# Substitutions in a nanobody modelled against an LCI fold protein

## The starting interface

The target is an LCI fold domain-containing protein from Morganellaceae, and the sequence used may represent a single domain of it. The binder is a nanobody (VHH). All structures and effects on binding described here come from computational prediction, not from laboratory measurement.

Target sequence: MFKKLLMVGAMAAGVFMSSNAMALNKCQNDNVPRNIGGNLYEMYIVNPTDNFANTFERFGIKWYFKGKMGKCEFHTGRPAYQAYYQGRK

Starting nanobody sequence: QVQLVESGGGLVQPGGSLRLSCAASGIKNFDYDMGWYRQAPGKQRELVARSFYSGNPIYADSVKGRFTISRDNDKSTVYLQMNSLKPEDTAVYYCNIRNSGYYGGRFPGSWGQGTQVTVSS

In silico complex, binder last:
């Protein structure tokens, strides 16, 4: 009496989820404060590491960290990290 | 020339839900960010939520856990699902679109005309 060894499918079910090591999206580093109403401005900051100051001053504005935007790449393909800031003038 | 068509505003009771939509047209060969801002009478405009071309969306602290931004890049449309609405969410809600990324350039962005959300018993 044969036993069918149907467990071969279980080993094939170790299918890797396809690697989505996708090309990174472009960094937003135009260094341009943009008015979004009243005296409120927004800007993106790009760093080579995933470390962002809670505040800094530039363009006559005190900027406050509002959130990480994750990894990005420069046009050259160099990886970086970016974050979103707001500040009032 | 980018044009924005907003919909979904209205009057709702506290605890209710609304879904805002903003469809963009005229977008060509560039990456873009889209987001929702709001402005109540006598107050400055504030960010509600922003969906980036890449990366995770961000939310104002006052709406975290209640509002969800999503986008359909094929339709160039952004959505704002607003749940558990409170009277303090009463405002005109504006859609904004702008270039994203390193080479997005000088497109200054575009604003919708706004849609009123009123949360009142």
């Amino acid at each position: 009496m044969f036993k069918k060894l149907l467990m071969v499918g279980a080993m094939a079910a170790g299918v890797f989820m396809s690697s989505n090591a996708m090309a990174l999206n472009k960094c937003q580093n135009d260094n341009v404060p943009r008015n979004i109403g009243g005296n409120l401005y927004e800007m993106y900051i790009v760093n080579p590491t995933d470390n962002f100051a809670n505040t800094f001053e530039r363009f006559g504005i005190k900027w406050y960290f509002k959130g990480k935007m994750g990894k990005c790449e420069f046009h050259t393909g160099r990886p970086a990290y970016q974050a979103y800031y707001q500040g009032r003038k | 020339q980018v044009q924005l068509v907003e919909s979904g505003g209205g009057l709702v009771q506290p605890g209710g839900s609304l879904r805002l939509s903003c469809a963009a047209s005229g977008i060509k060969n560039f990456d873009y960010d889209m987001g929702w801002y709001r402005q109540a009478p006598g107050k400055q405009r504030e960010l509600v939520a922003r969906s980036f071309y890449s990366g995770n969306p961000i939310y104002a602290d006052s709406v975290k856990g209640r509002f969800t931004i999503s986008r359909d890049n094929d339709k160039s449309t952004v959505y704002l699902q607003m749940n558990s609405l409170k009277p303090e969410d009463t405002a005109v809600y504006y859609c904004n679109i702008r270039n994203s990324g390193y080479y997005g350039g000088r497109f200054p962005g575009s604003w919708g005309q706004g849609t009123q959300v009123t949360v009142s018993s």

Residues are numbered sequentially along each chain, without an antibody numbering scheme.

The starting design meets the target with its framework and its three variable loops (CDRs). In the framework, Tyr37 and Trp111 rest on target Ile36, Tyr37 hydrogen-bonds to target Glu42, Leu47 lies against target Tyr84, and Gln44 hydrogen-bonds to target Asn39 and Arg88. Asp33 of CDR1 hydrogen-bonds to target Tyr44.

In CDR2, Phe52 covers target Tyr44 and Met69, Ser54 hydrogen-bonds to target Asn25, and Ile58 leans on target Tyr84. In CDR3, Arg98 forms a salt bridge with target Glu42 while lying against the like-charged target Arg34. Farther along that loop, Tyr102 and Tyr103 reach the region of target Cys27, Phe74 and His75.

Each trial modifies the best design so far, called the parent, and is judged against it.

## CDR2 and CDR3 around target Tyr84 and Gln28

Trial 1 changes Ile58 to Asn in CDR2, and the predicted interaction with the target is weakened. The parent's isoleucine lies against the ring of target Tyr84, whereas the variant cannot be placed on the target with confidence. A polar amide is probably a poor replacement for a hydrocarbon side chain on this aromatic surface. The starting design remains the parent.

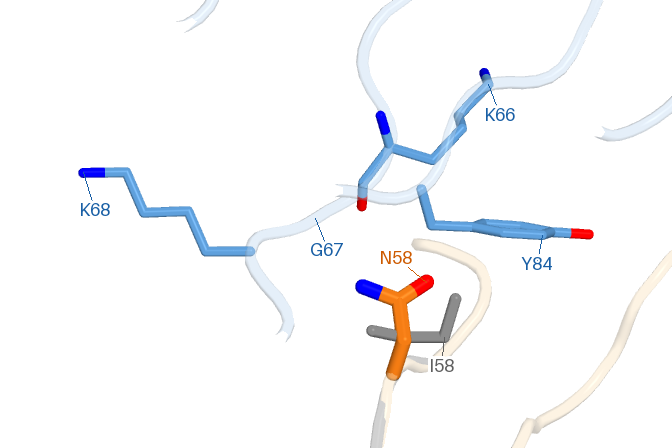
Ile58 to Asn, with the variant laid onto the parent's pose near target Lys66, Gly67, Lys68 and Tyr84; in the close-ups, the old side chain is gray, the new one orange and the target's residues blue. In every panel, a dashed line is a polar contact in that particular model; only those that persist from model to model count as bonds in the text.

Trial 2, Ile58 to Leu, registers as no change from the parent in predicted binding. Leucine keeps the contact with target Tyr84 and also reaches target Gly67, while binder Arg98 gains a salt bridge with target Asp30. Taken with the asparagine result, this suggests that nonpolar character matters more here than the exact branching. Ile58 is retained.

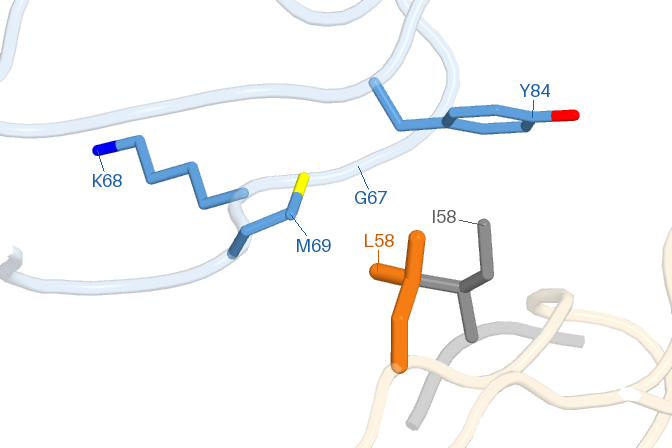
Ile58 to Leu, shown with target Gly67, Lys68, Met69 and Tyr84.

Trial 3 changes Ser100 to Pro in CDR3, and the variant's modelled binding parallels the parent's. The serine only grazes target Gln28, and the proline makes no lasting contact. There appears to be little to lose at this side chain, and the loop accepts the ring. The substitution is not carried forward.

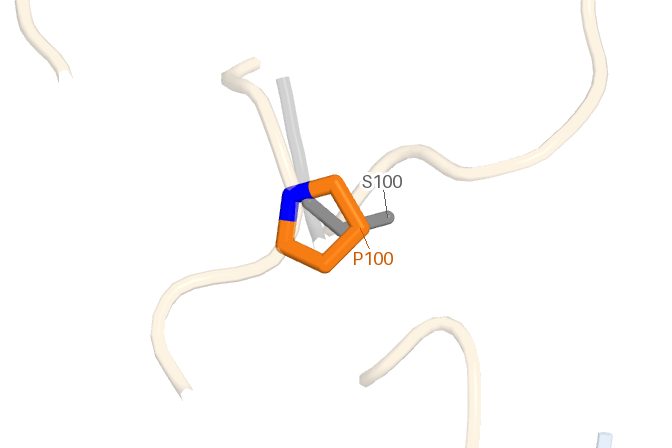
Ser100 to Pro, with the parent laid onto the variant's pose and no target residue close enough to draw.

In trial 4, Arg50 to Lys in CDR2, the predicted interaction is strengthened. Arginine makes only glancing contact with target Glu42 and Tyr44, but lysine forms a salt bridge with Glu42 and lies against target Tyr84. Both residues are positive, so the difference is probably one of fit, with the slimmer lysine placing its charge more effectively.

New hydrogen bonds also join the backbone of binder Arg45 to target Arg88, the backbone of binder Tyr53 to target Gln28, and binder Ser54 to the backbone of target Lys26. The Lys50 variant becomes the parent.

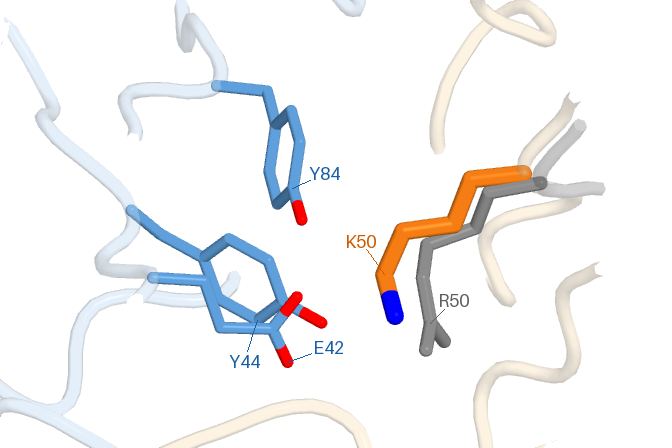
Arg50 to Lys, shown with target Glu42, Tyr44 and Tyr84.

Trial 5, Ser100 to Ile, registers as a predicted improvement on the parent. Serine, which in this parent sits against target Gln28, gives way to an isoleucine that only brushes Gln28 and target Tyr44. Binder Tyr37 exchanges its hydrogen bond to target Tyr84 for one to Gln86. Binder Asp33 moves near the like-charged target Glu42, and the backbone of binder Phe107 loses a hydrogen bond to target Arg34.

These contacts do not readily explain the gain, although a β-branched residue may favor a useful loop shape. Ile100 is carried forward.

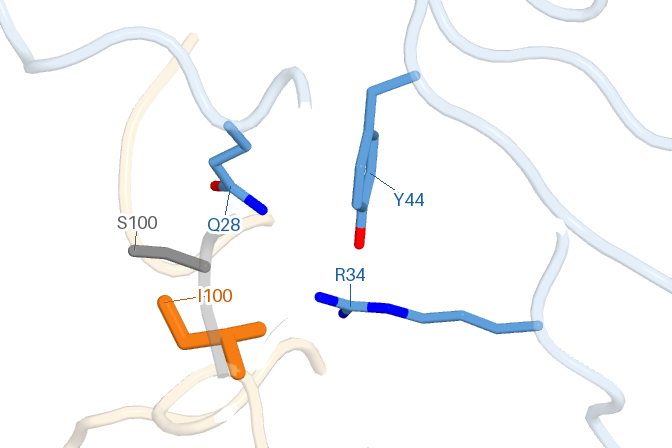
Ser100 to Ile, shown with target Gln28, Arg34 and Tyr44.

## The loops facing target Arg34, Ile36 and Tyr44

Trial 6 changes Arg98 to Pro in CDR3, and the variant's predicted binding underperforms the parent's. The arginine's salt bridge with target Glu42 disappears, along with both its packing and its charge repulsion at target Arg34. Proline touches target Ile36 instead. Because proline also restricts the backbone and lacks an amide hydrogen, the decline may reflect an altered loop shape and need not imply a requirement for charge. The parent is unchanged.

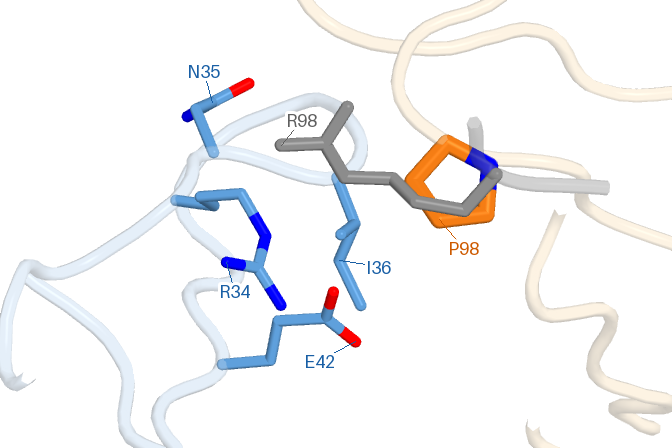
Arg98 to Pro, shown with target Arg34, Asn35, Ile36 and Glu42.

Trial 7 combines Phe52 to Leu in CDR2 with Tyr103 to Phe in CDR3, and the predicted interaction is greatly weakened. No reliable placement emerges for this variant. In the parent, Phe52 spans target Tyr44, Met69 and Tyr84, while Tyr103 no longer has a persistent contact. Loss of the broad aromatic ring at position 52 is the more plausible cause, but the substitutions are not tested separately. Neither is kept.

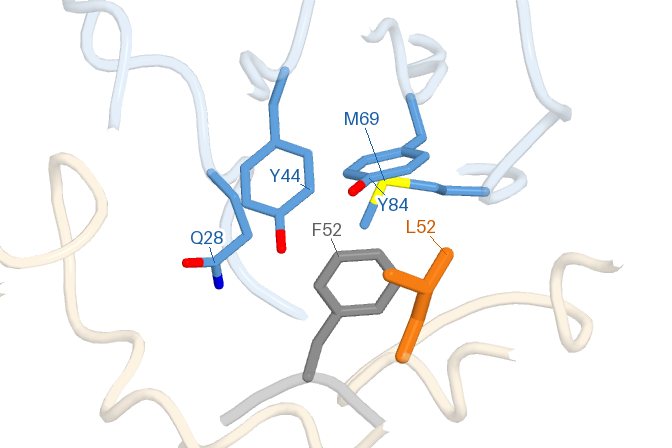
Phe52 to Leu, shown with target Gln28, Tyr44, Met69 and Tyr84.

Trial 8, Asn99 to Pro in CDR3, amounts to no change in predicted binding. Neither residue engages the target consistently, although the backbone of binder Gly104 gains a hydrogen bond to target Arg34. Proline thus seems acceptable here, unlike at the neighboring position 98. The parent keeps Asn99.

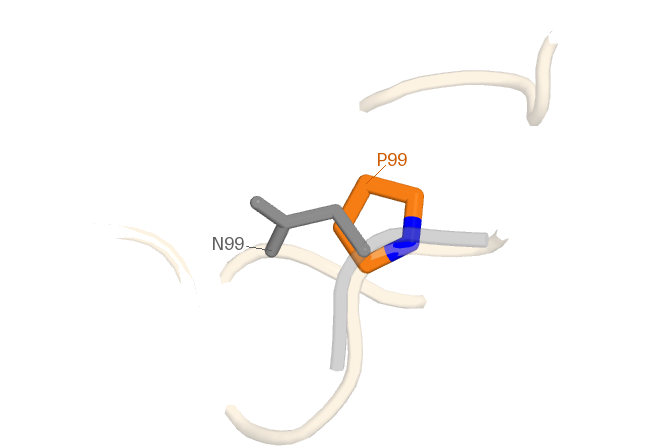
Asn99 to Pro, with no target residue close enough to draw.

Trial 9 changes Gly105 to Asp in CDR3, and the variant's computed binding matches the parent's. Both residues merely skim target Arg34. A carboxylate could in principle pair with that arginine, but no salt bridge forms, so proximity to an opposite charge appears insufficient. Gly105 is retained.

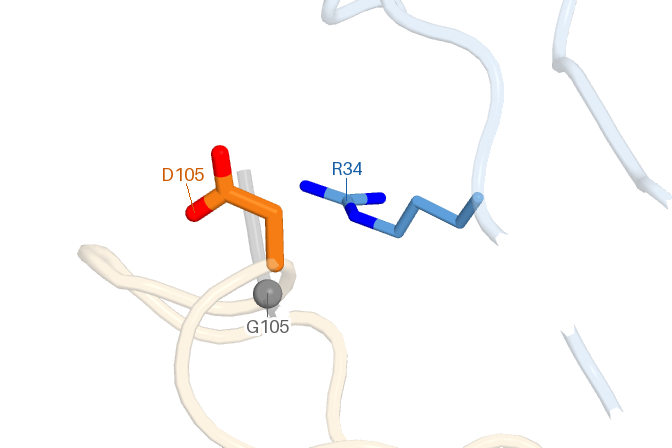
Gly105 to Asp, shown with target Arg34.

Trial 10 combines Ser54 to Thr in CDR2 with Arg98 to Val in CDR3, and the predicted interaction is strengthened. Threonine stays against target Asn25 but lacks the serine's hydrogen bonds to target Lys26 and Gln28. Valine gives up the salt bridge with target Glu42 and nestles against target Arg34 and Ile36. The backbone of binder Ile100 now hydrogen-bonds to Arg34, and binder Tyr103 both rests on and hydrogen-bonds to target Asn29.

Valine plausibly removes the repulsion from Arg34 while supplying nonpolar packing, without the backbone constraints of proline. This trial alone cannot divide the credit between the substitutions, and both enter the new parent.

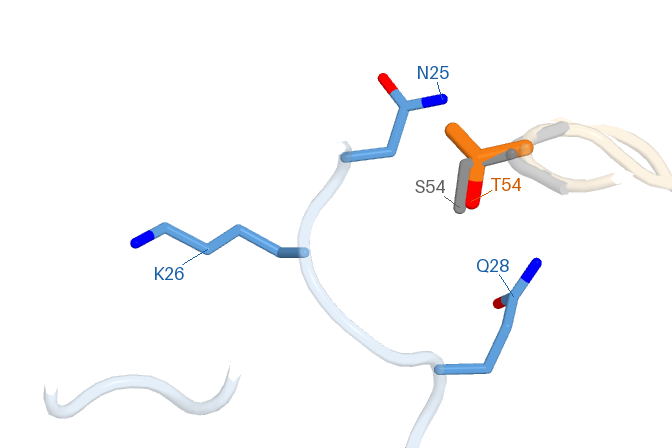
Ser54 to Thr, shown with target Asn25, Lys26 and Gln28.

## The CDR2 turn near target Met69 and the CDR3 loop

Trial 11, Asn56 to Leu in CDR2, registers as a predicted regression from the parent. Leucine preserves the backbone-to-backbone hydrogen bond and packing with target Met69, and extends to target Gly70. In CDR3, however, Ile100 loses its hydrogen bond to target Arg34, and Tyr103 parts from target Asn29. The local contacts do not account for the decline. Asparagine, which is common in turns, may support a geometry on which the more distant contacts depend. Asn56 stays.

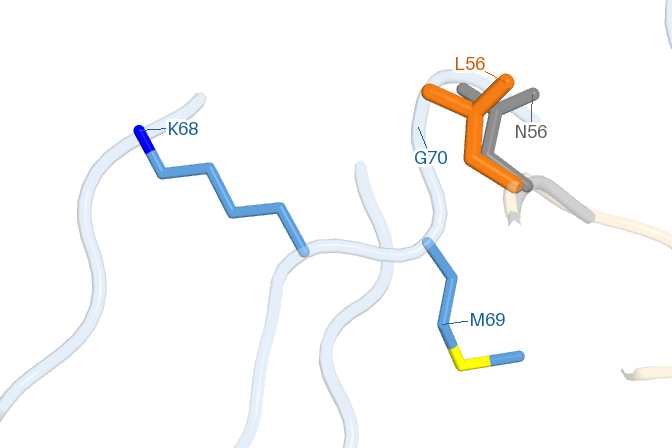
Asn56 to Leu, shown with target Lys68, Met69 and Gly70.

Trial 12 changes Gly101 to Arg in CDR3, and the variant's predicted binding is level with the parent's. Neither residue has a stable contact with the target. The large, charged side chain is presumably accommodated in solvent, and the substitution is not adopted.

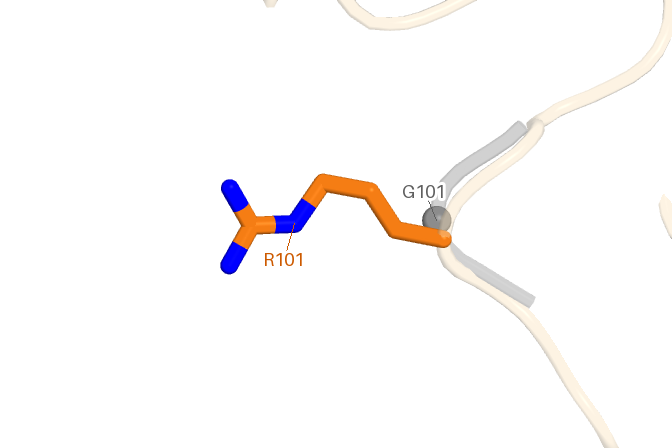
Gly101 to Arg, with no target residue close enough to draw.

In trial 13, Pro57 to Val in CDR2, the modelled interaction is greatly weakened. Proline has only a faint contact with target Lys68 and valine has none that persists, yet the nanobody shifts on the target. Binder Leu47 leaves target Lys66 and Tyr84, and binder Asp33 moves away from target Glu42. Binder Tyr37 settles on target Ile36, while binder Tyr53 engages target Asn25 and the backbone of Lys26.

The proline probably acts by holding CDR2 in shape, a role that its slight direct contact would not reveal. It is retained.

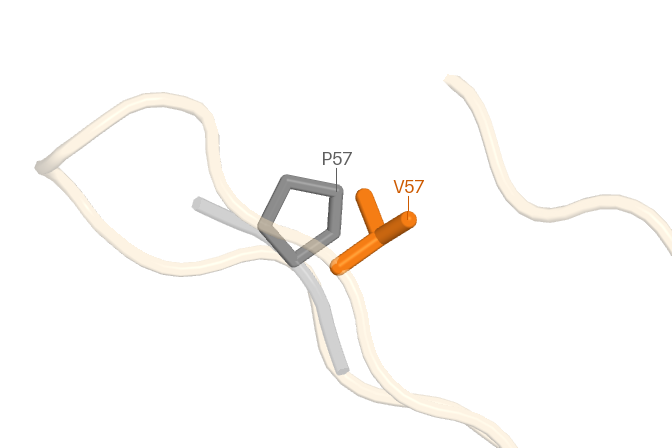
Pro57 to Val, with no target residue close enough to draw.

Trial 14, Gly55 to Lys in CDR2, represents a large regression in predicted binding. Glycine lies at the edge of contact with target Asn25 and Met69. Lysine presses against Met69, but binder Asn56 loses its backbone hydrogen bond and packing there, and binder Ile100 loses its hydrogen bond to target Arg34.

New contacts from binder Tyr37 and Asn96 to target Ile36, and from binder Thr54 to target Asn25, evidently do not compensate. A side chain here may crowd the turn or exclude a backbone conformation available to glycine. The parent is unchanged.

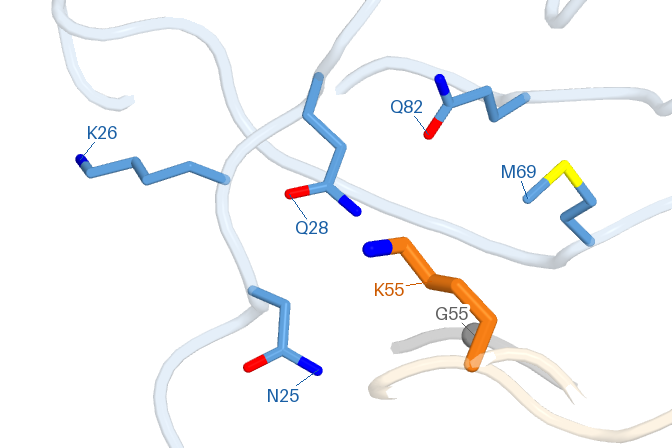
Gly55 to Lys, shown with target Asn25, Lys26, Gln28, Met69 and Gln82.

Trial 15 changes Gly55 to Asp, and the variant's predicted binding falls far below the parent's. The glycine's light contacts with target Asn25 and Met69 give way to a complex with no well-defined arrangement. Since positive and negative replacements both fare poorly, the likely requirement is glycine's small size or backbone freedom. Gly55 stays.

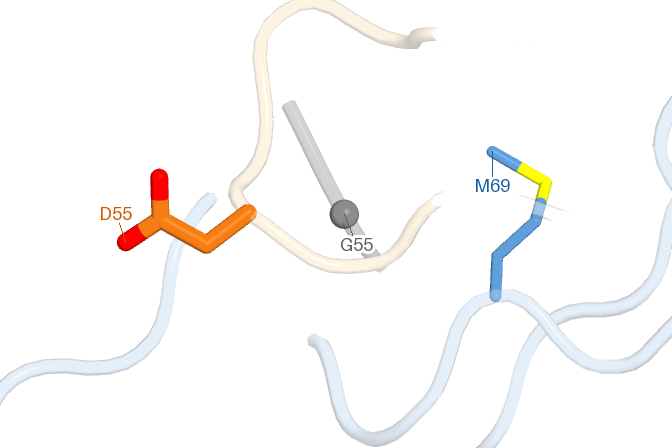
Gly55 to Asp, with the variant laid onto the parent's pose beside target Met69.

## CDR3 and CDR2 along target Arg34, Met69 and Asn25

Trial 16 combines Val98 to Pro with Tyr102 to Trp, both in CDR3, and the predicted interaction is greatly weakened. Proline contacts target Ile36 and Glu42 but loses the valine's packing against target Arg34. The backbone hydrogen bond from position 102 to Arg34 also disappears, leaving tryptophan without a sustained contact. Binder Ile100 and Tyr103 release target Arg34 and Asn29, respectively.

The result agrees with the earlier proline at position 98, although the tryptophan may contribute too. Neither substitution is kept.

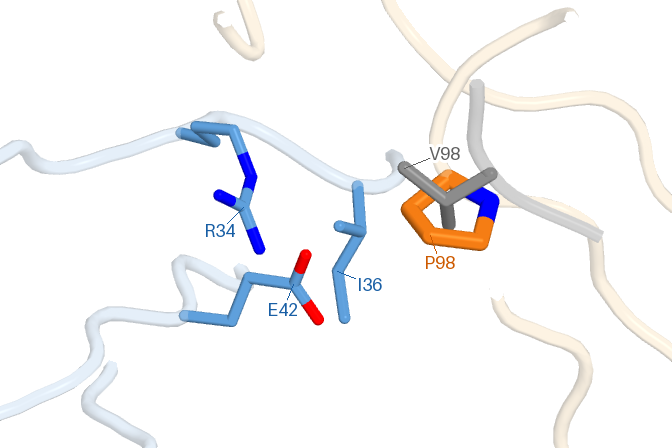
Val98 to Pro, shown with target Arg34, Ile36 and Glu42.

Trial 17, Asn56 to Trp in CDR2 with Phe107 to Gln in CDR3, registers as a predicted regression from the parent. Tryptophan lies across target Met69 and Gly70 and hydrogen-bonds to the backbone of target Lys68, but the backbone pairing with Met69 is lost. Glutamine only grazes target Asn35, whereas phenylalanine covers target Ile36. Binder Leu47 also loses contact with target Lys66.

Either a disturbed CDR2 turn or the loss of nonpolar cover on Ile36 could be responsible. The parent keeps both original residues.

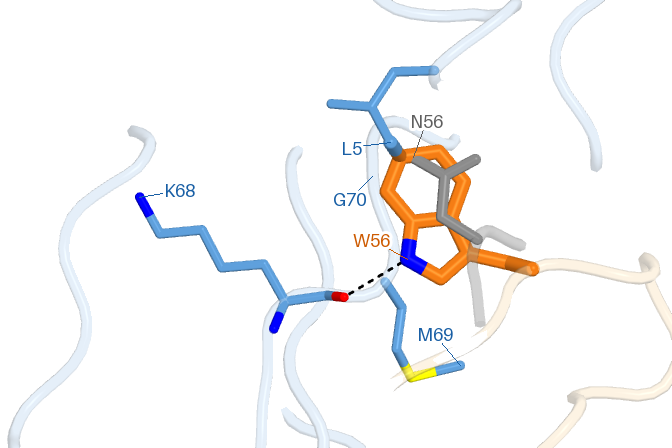
Asn56 to Trp, shown with target Lys68, Met69 and Gly70.

Trial 18 changes Thr54 to Ser in CDR2, and the variant's predicted binding parallels the parent's. Both residues sit against target Asn25, and serine adds a backbone hydrogen bond to target Gln28 without a clear benefit. Because this reversal leaves Val98 in place, it points to Arg98 to Val as the main source of the gain in trial 10. Thr54 is retained.

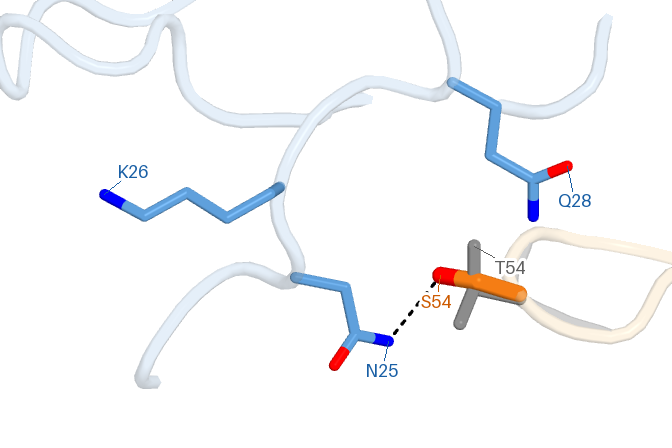
Thr54 to Ser, shown with target Asn25, Lys26 and Gln28.

## The resulting interface

The best design overall is the trial 10 variant, which carries Arg50 to Lys, Ser54 to Thr, Arg98 to Val and Ser100 to Ile. It is predicted to bind far better than the starting design, and its interface is modelled with confidence.

Final nanobody sequence: QVQLVESGGGLVQPGGSLRLSCAASGIKNFDYDMGWYRQAPGKQRELVAKSFYTGNPIYADSVKGRFTISRDNDKSTVYLQMNSLKPEDTAVYYCNIVNIGYYGGRFPGSWGQGTQVTVSS

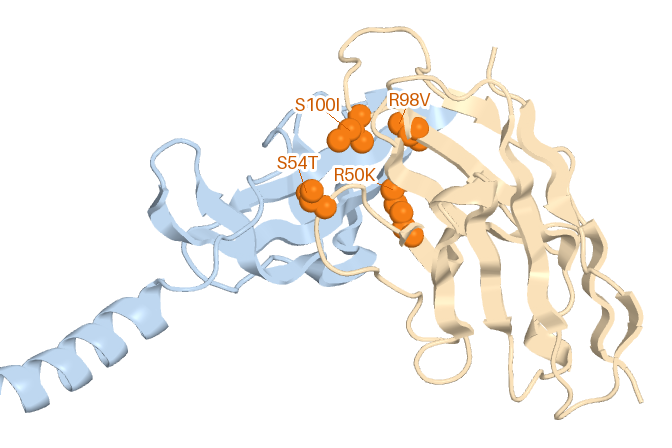
The whole final complex, with the target in pale blue, the binder in pale orange and the side chains that differ from the start as orange spheres.

The predictions favor a binder that covers the target's strands with nonpolar side chains and places charge selectively. Around target Tyr44, Met69 and Tyr84, this means an aliphatic residue such as Ile or Leu at binder position 58 and probably an aromatic ring at 52. Lysine at 50 is preferred to arginine as the partner for target Glu42. Framework Tyr37, Arg45, Leu47 and Trp111 add contacts with target Gln86, Arg88, Tyr84 and Ile36, respectively, although these binder positions are untested.

Along target Arg34 and Ile36, the models favor a compact, uncharged valine at 98 and isoleucine at 100. In that arrangement, the backbones of Ile100 and Tyr102 hydrogen-bond to Arg34, Phe107 covers Ile36, and Tyr103 reaches target Asn29. Position 54 accepts either Ser or Thr, and the substitutions tried at 99, 101 and 105 make little predicted difference.

The predictions argue against a polar residue such as Asn at 58, against proline at 98, and probably against a positive charge there beside target Arg34. They also favor leaving Gly55, Asn56 and Pro57 intact, since this turn appears to position the backbone against target Met69 and to support contacts well beyond it.